How does a small antibody domain hold a mostly helical surface on which aromatic and aliphatic side chains lie among charged and polar ones? Covering the nonpolar groups releases water favorably, but any polar group buried along with them needs a new partner. This is the problem posed by a RelE family toxin from Bacteroidota, the toxin component of a toxin-antitoxin system.

The target sequence is: MKVKWAHKAKIDYVDTLSYWKDRNGSTLYPQKIDTAVLKLEKEIAANPYFLAKYNNNLNLYRRSLMRGKYYLYYHIDEYNGVITIARFRSARQIPL

The binder is a nanobody that starts as: EVQLVESGGGLVQAGGSLRLSCVASGINYNILVAAWYRQPPGNERDWVATIMGSQTEYADSVKGRFTVSRDNAKNTLYLQMNSLEPEDTATYYCWDIISRIWGQGTLVTVSS

Predicted structure:
């Protein structure tokens, strides 16, 4: 299936990578996040329900990355073959 | 210190193609989220394309003709420009969104 990112999710991602780059003075950890996200995105595109948890209140699926440090929240549109990443969140943030 | 250096600009006839590169230098630095901008002669700097992970976005004026990509192993951002038009004449800049640095620019001239 095709994967796209909603505007809010893009902002979440840029803010997270920028936070760690500014805090650490390097992109080494942001790069680890980016690599893990790219891998998980391919897995979701190939099998969107695998290992996903569904949140009925949000109507979103959720998968974790980096040993549970971050989550991708996404919607599955099977009719159009599109997965939309709705949010990217740290596990330390207040739950959606 | 980190620097971004664009290359691949030059003179090309309308309908032609060019591939621009933006290479990052510096220890522990990687291009992760970045954009291409262009500044036509006598005009403001305009957004062209953005790349974030697997996601790309394009200005309407370049959709279908330009492709942005990233090679993590070479720490290089690319802009493939096809079906060039005289309106594409500009200095092209890469912009690193995470580190907030500009490259020095590379001039592209498209002749009729």
């Amino acid at each position: 299936m095709k994967v796209k990112w909603a505007h809010k999710a893009k902002i979440d991602y840029v803010d997270t990578l920028s936070y760690w780059k500014d805090r650490n003075g390097s992109t080494l950890y942001p790069q680890k996040i980016d690599t893990a996200v790219l891998k998980l995105e391919k897995e979701i595109a190939a099998n969107p329900y695998f290992l996903a948890k569904y949140n009925n209140n949000l109507n979103l699926y959720r998968r974790s990355l980096m040993r549970g440090k971050y989550y991708l929240y996404y919607h599955i549109d099977e009719y159009n073959g599109v997965i939309t990443i709705a949010r990217f969140r740290s596990a330390r943030q207040i739950p959606l | 210190e980190v620097q971004l250096v664009e290359s691949g600009g030059g003179l090309v006839q309308a309908g032609g193609s060019l591939r621009l590169s933006c290479v990052a230098s510096g220890i522990n630095y990687n291009i992760l989220v970045a954009a291409w901008y262009r500044q036509p002669p006598g005009n403001e700097r305009d957004w062209v394309a953005t790349i974030m992970g697997s996601q790309t976005e394009y200005a309407d004026s370049v959709k279908g003709r330009f492709t942005v990509s990233r090679d993590n192993a070479k720490n290089t951002l690319y802009l493939q420009m096809n079906s060039l038009e005289p309106e594409d004449t500009a200095t092209y800049y890469c912009w690193d969104i995470i580190s907030r640095i500009w490259g020095q620019g590379t001039l592209v001239t498209v002749s009729s």

All structures here are computed, and every statement about binding comes from a prediction of the interface, with nothing measured. Residues are numbered sequentially along each chain, not by an antibody scheme.

In the starting model, the binder's CDR1 loop lies against target Thr27 and Gln31, CDR2 meets Trp5, Lys10 and Tyr13, and CDR3 reaches Val14, Leu17 and Lys21. Each mutant is made from the best design so far, called the template, and is compared with it.

With the starting design as the baseline, N28G in CDR1 raises predicted affinity for the target. Binder Asn28 rests against target Leu28 while its backbone hydrogen bonds to Thr27. Glycine gives up the packing and keeps the backbone bonding. No new contact accounts for the gain, though the asparagine side chain may carry some cost here. Gly28 enters the template.

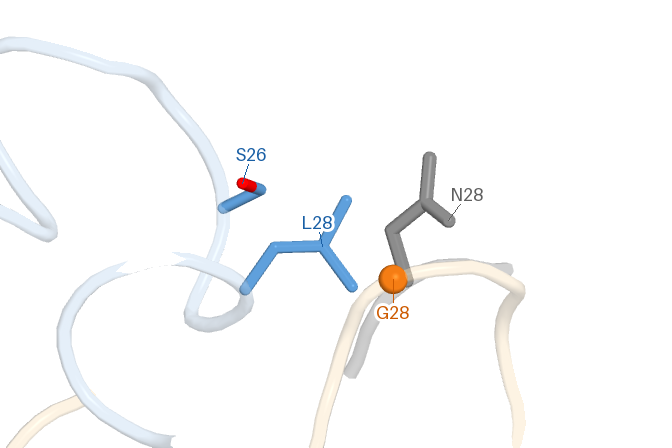
N28G is shown near target Ser26 and Leu28, with the old side chain in gray, the new one in orange and target residues in blue. Here and below, any dashes link polar atoms that lie close in one sampled model; a bond that most other predictions lack is treated as absent in the text.

The modelled interface after M52D, in CDR2, is plausibly far less stable. Binder Met52 lies against target Trp5, Lys10 and Tyr13, whereas aspartate only grazes Lys10, Tyr13 and Val14. A new contact between binder Val33 and target Val14 does not compensate. A short carboxylate probably pays to shed water while covering little of the aromatic surface, even with a lysine nearby. Met52 stays.

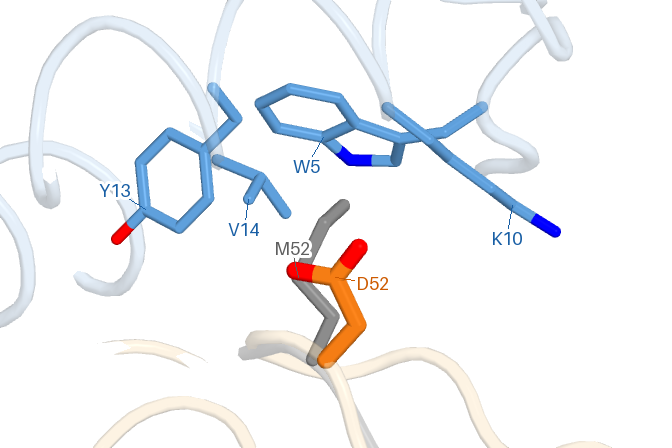
M52D is shown with target Trp5, Lys10, Tyr13 and Val14.

The predicted affinity conferred by G53A, also in CDR2, exceeds that of the template. Glycine hardly reaches target Asp34 and Leu38, but alanine settles against Trp5. Nearby, the backbone of binder Ser54 gains a hydrogen bond to target Glu41, while binder Gln55 loses its bond to the backbone of target Val3 and its contact with Lys4. A methyl group against the tryptophan, together with the new bond, seems to outweigh those losses. The template now carries Gly28 and Ala53.

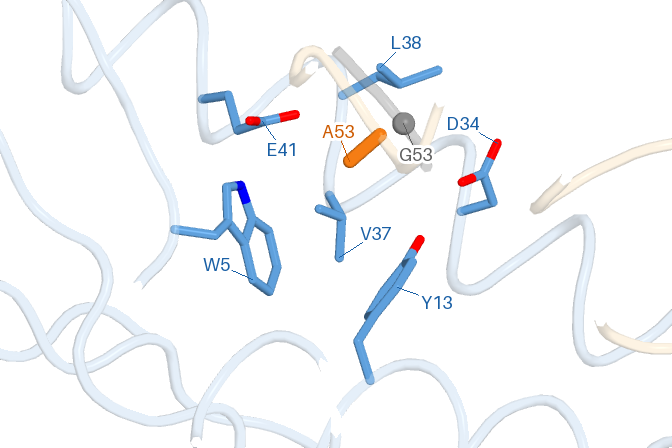
G53A is shown with target Trp5, Tyr13, Asp34, Leu38 and Glu41.

When G28I is introduced into the template, predicted binding is left essentially unchanged. Gly28 holds target Thr27 through its backbone. Isoleucine keeps that link, adds a bond between the two backbones, and leans on target Ser26 and Leu28. Since a branched residue does as well as glycine, the earlier gain is unlikely to reflect glycine's flexibility. The template keeps Gly28.

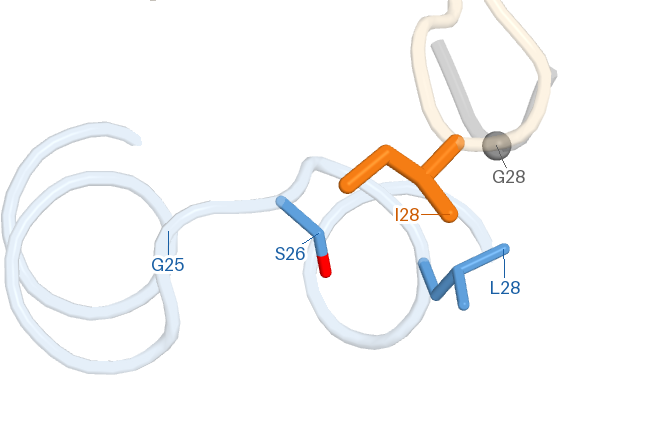
G28I is shown beside target Gly25, Ser26 and Leu28.

For Y29A in CDR1, binding is expected to hold. In the current template Tyr29 only brushes target Thr27, and alanine does the same. The ring apparently contributes little, but removing it brings no advantage, and Tyr29 remains.

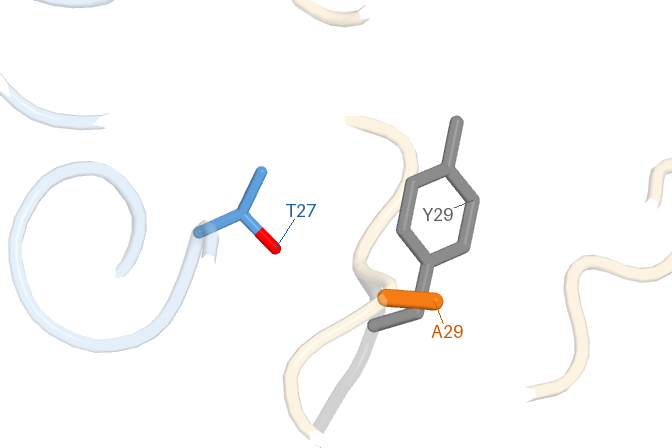
Y29A is shown beside target Thr27.

With N30L in CDR1, the computed affinity of the binder for the target falls. The Asn30 side chain hydrogen bonds to target Thr27 and Gln31. Leucine preserves the backbone bond to Thr27 and the packing against Gln31, but its side chain cannot form hydrogen bonds. A bulky hydrocarbon may be a poor match for these polar neighbors, and the mutation is dropped.

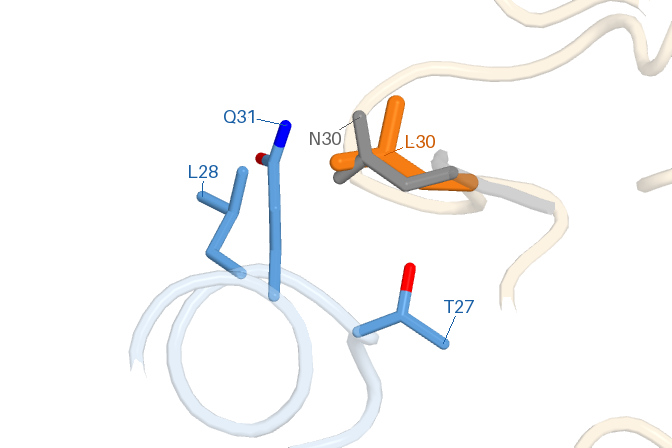
N30L is shown with target Thr27, Leu28 and Gln31.

Relative to the template, A53Y sharply lowers predicted affinity. Tyrosine keeps alanine's contact with target Trp5 and also reaches Tyr13, but the binder shifts on the target. Binder Val33 loses target Tyr13, binder Met52 loses Trp5, and the backbone of binder Ser54 loses its bond to Glu41. The likely reading is that this space accepts a methyl group but cannot take a ring without displacing its neighbors. Ala53 is retained.

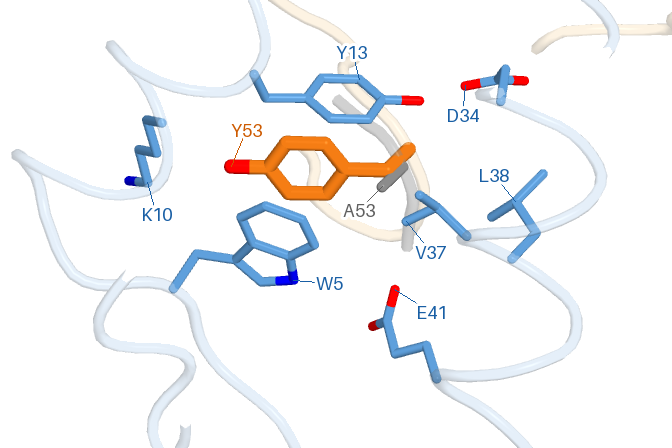
A53Y is shown among target Trp5, Lys10, Tyr13, Asp34, Val37, Leu38 and Glu41.

After I98S in CDR3, the modelled interface is plausibly much less stable. Binder Ile98 spans target Val14, Leu17 and Lys21, which line one face of a helix. Serine gives up that packing and offers only a backbone hydrogen bond to Ser18, probably a poor exchange for the burial of nonpolar surface. Ile98 stays.

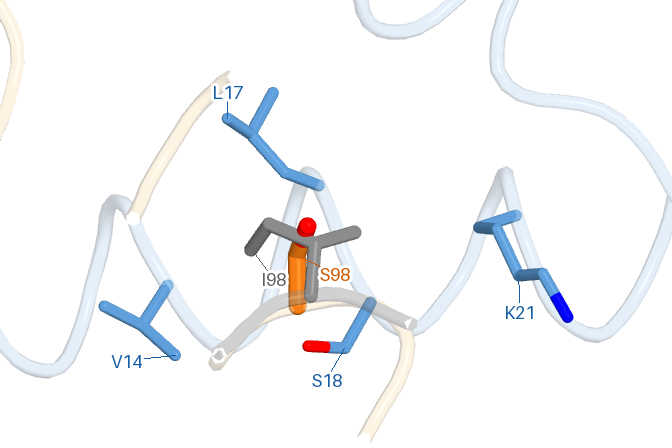
I98S is shown with target Val14, Leu17, Ser18 and Lys21.

The computed affinity conferred by Y29W roughly equals that of the template. Where tyrosine skims target Thr27, tryptophan lies against Lys21, Ser26 and Thr27. The added contact brings no evident benefit, and the mutation is not adopted. With alanine, tyrosine and tryptophan all comparable, size seems to matter little here.

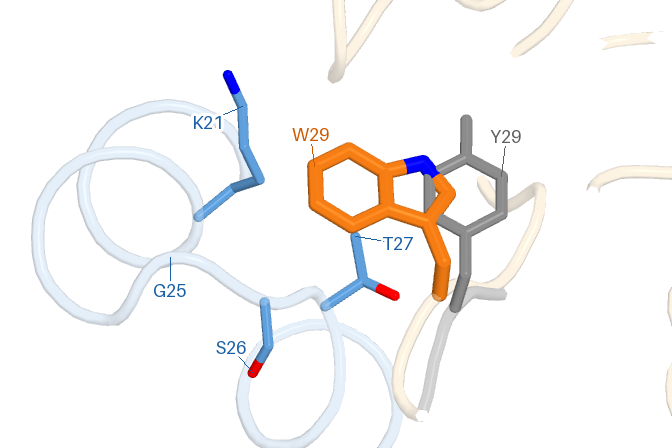
Y29W is shown with target Lys21, Gly25, Ser26 and Thr27.

Introducing I97L into CDR3 leaves predicted binding about where it was. Isoleucine makes glancing contact with target Val14, and leucine makes equally faint contact with Ser18. Rearranging the branches of so peripheral a side chain presumably changes little, and the template is unaltered.

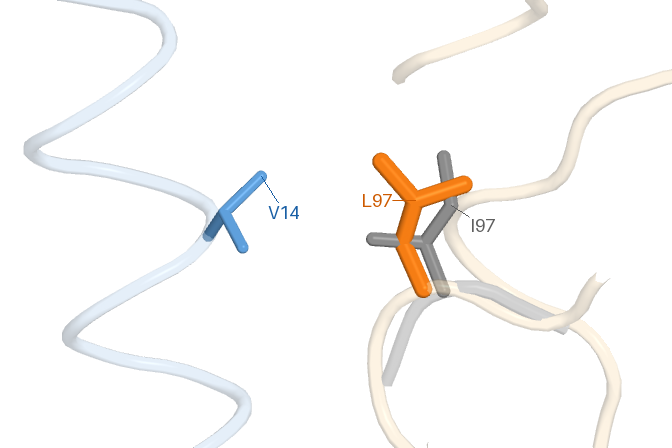
I97L is shown near target Val14.

For N30S, the expectation is that binding holds. Serine keeps the backbone bond to target Thr27 and a side-chain bond to Gln31, while losing asparagine's side-chain bond to Thr27 and its packing against Gln31. A small hydroxyl appears to be an adequate partner for this polar patch, although Asn30 remains in the template.

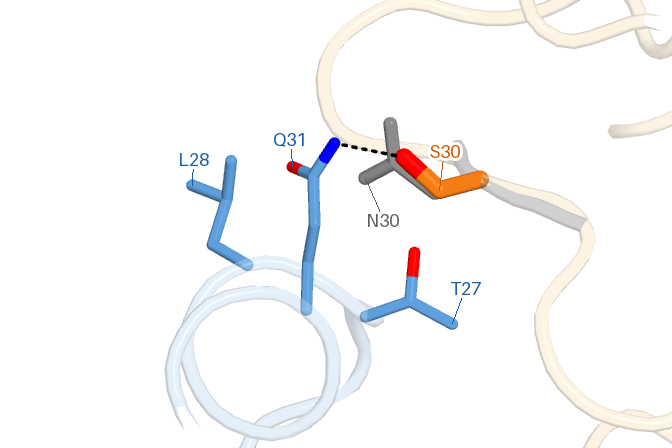
N30S is shown with target Thr27, Leu28 and Gln31.

With N30P, predicted affinity stays about level. Proline loses asparagine's side-chain hydrogen bonds, keeps the backbone bond to target Thr27, and fits against Thr27, Leu28 and Gln31. Those side-chain bonds therefore seem replaceable, and their loss alone cannot explain the leucine result. The compact ring may compensate through a fit that leucine cannot achieve. Asn30 is again kept.

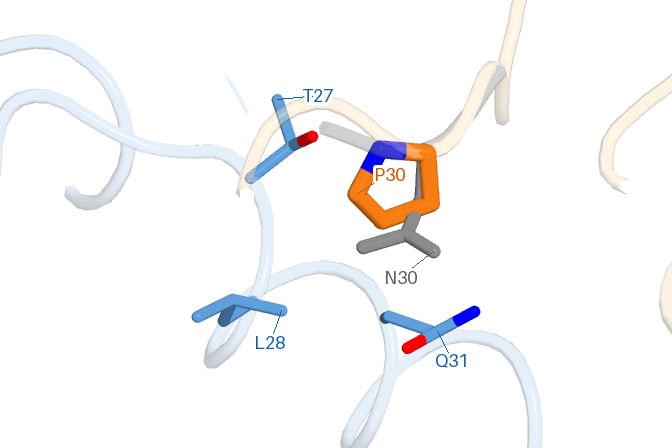
N30P is shown with target Thr27, Leu28 and Gln31.

With the template as the baseline, M52F lowers computed affinity. Phenylalanine touches target Trp5, Lys10 and Tyr13, as methionine does, and adds Val14, while binder Gln55 regains target Lys4. The contacts alone do not explain the decline. Perhaps flexible methionine follows this surface better than a rigid ring can. Met52 stays.

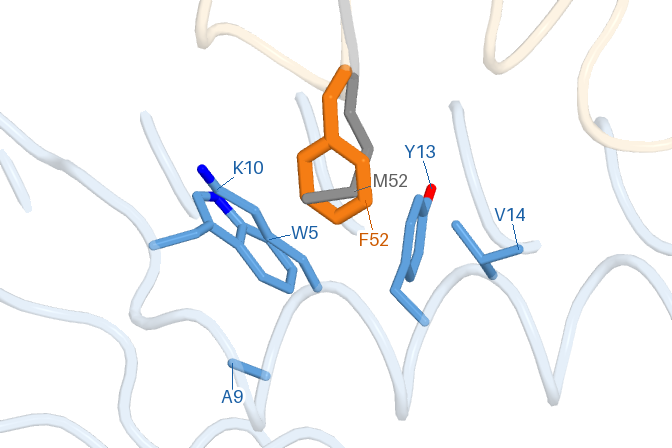
M52F is shown with target Trp5, Ala9, Lys10, Tyr13 and Val14.

The modelled interface after G28Y is plausibly as stable as before. Tyrosine retains glycine's backbone bond to target Thr27 and adds contact with target Leu28. Glycine, isoleucine and tyrosine fare alike, suggesting that the benefit at this position comes from replacing asparagine. Gly28 is carried forward.

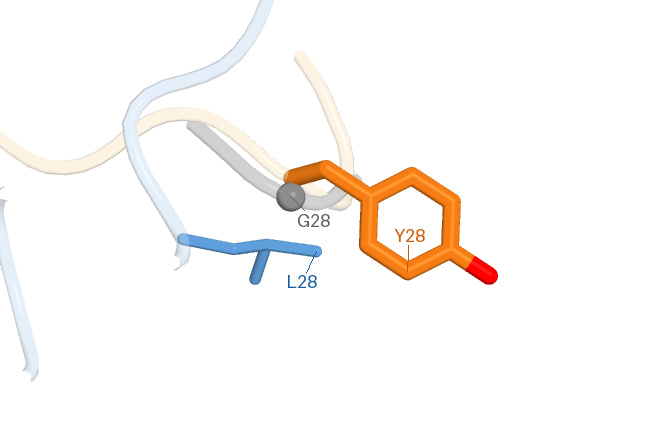
G28Y is shown beside target Leu28.

The predicted affinity conferred by I98Y trails far behind that of the template. Tyrosine keeps target Leu17 and Lys21 but trades Val14 for Ser18. Elsewhere, binder Ala53 gains target Tyr13 as binder Val33 loses it, and binder Gln55 meets target Lys10. Both serine and tyrosine abandon Val14, which suggests that an aliphatic shape covering that residue matters more than bulk. Ile98 is retained.

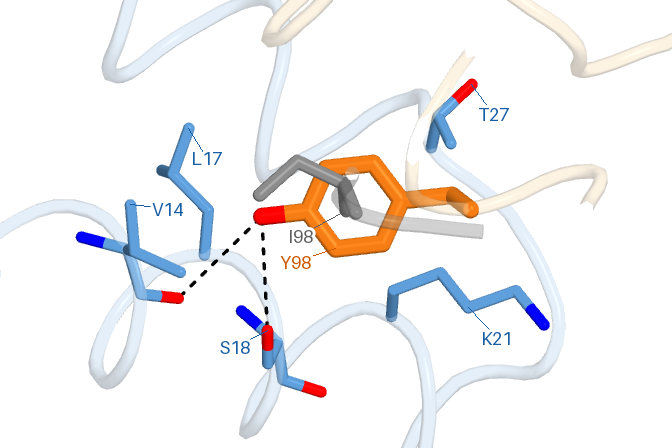
I98Y is shown with target Val14, Leu17, Ser18, Lys21 and Thr27.

When I97V is placed in the template, computed binding is essentially unchanged. Valine sits against target Val14, which isoleucine only grazes. As with leucine, the position seems indifferent to modest changes in aliphatic shape, and Ile97 remains.

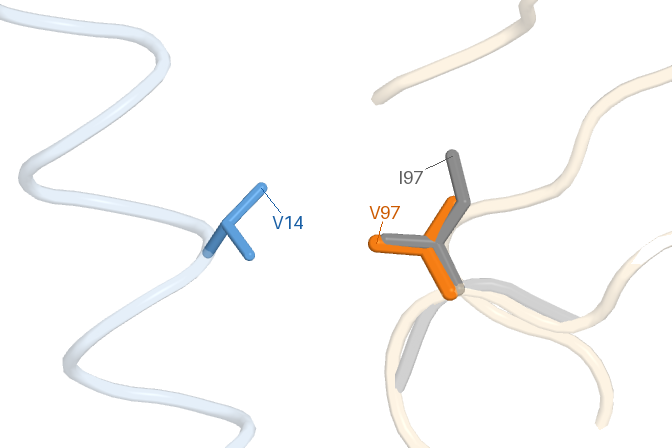
I97V is shown near target Val14.

The best design overall combines N28G and G53A, and is predicted to bind far better than the starting nanobody, with a confidently modelled interface. Its sequence is: EVQLVESGGGLVQAGGSLRLSCVASGIGYNILVAAWYRQPPGNERDWVATIMASQTEYADSVKGRFTVSRDNAKNTLYLQMNSLEPEDTATYYCWDIISRIWGQGTLVTVSS

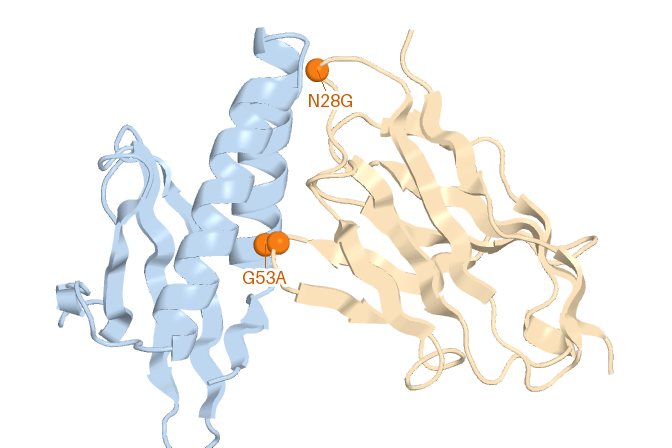
The whole final complex is shown with the target in pale blue, the binder in pale orange, and the N28G and G53A sites as orange spheres.

The predictions favor closely fitted nonpolar side chains at binder positions 52, 53 and 98: a flexible methionine across target Trp5, Lys10 and Tyr13, a small alanine against Trp5, and an isoleucine over Val14, Leu17 and Lys21. In CDR1, they favor designs that keep the backbone bonded to target Thr27, with glycine, isoleucine or tyrosine at binder position 28 and a compact asparagine, serine or proline at 30. Positions 29 and 97 tolerate every substitution tried.

Other modelled contacts surround these positions, although no mutant tests them directly. Binder Leu32 covers target Leu17, Pro30, Gln31 and Asp34, and binder Val33 meets Tyr13. Binder Ser54 and Gln55 hydrogen bond to target Glu41 and the Trp5 backbone, and binder Glu57, Arg70 and Arg100 form salt bridges with target Lys10, Asp34 and Asp22, respectively.

The choices predicted to weaken binding are aspartate or phenylalanine at 52, tyrosine at 53, serine or tyrosine at 98, leucine at 30, and a return to Asn28 or Gly53. On this surface, the predictions reward a side chain that fits its space more reliably than one that simply touches more of the target.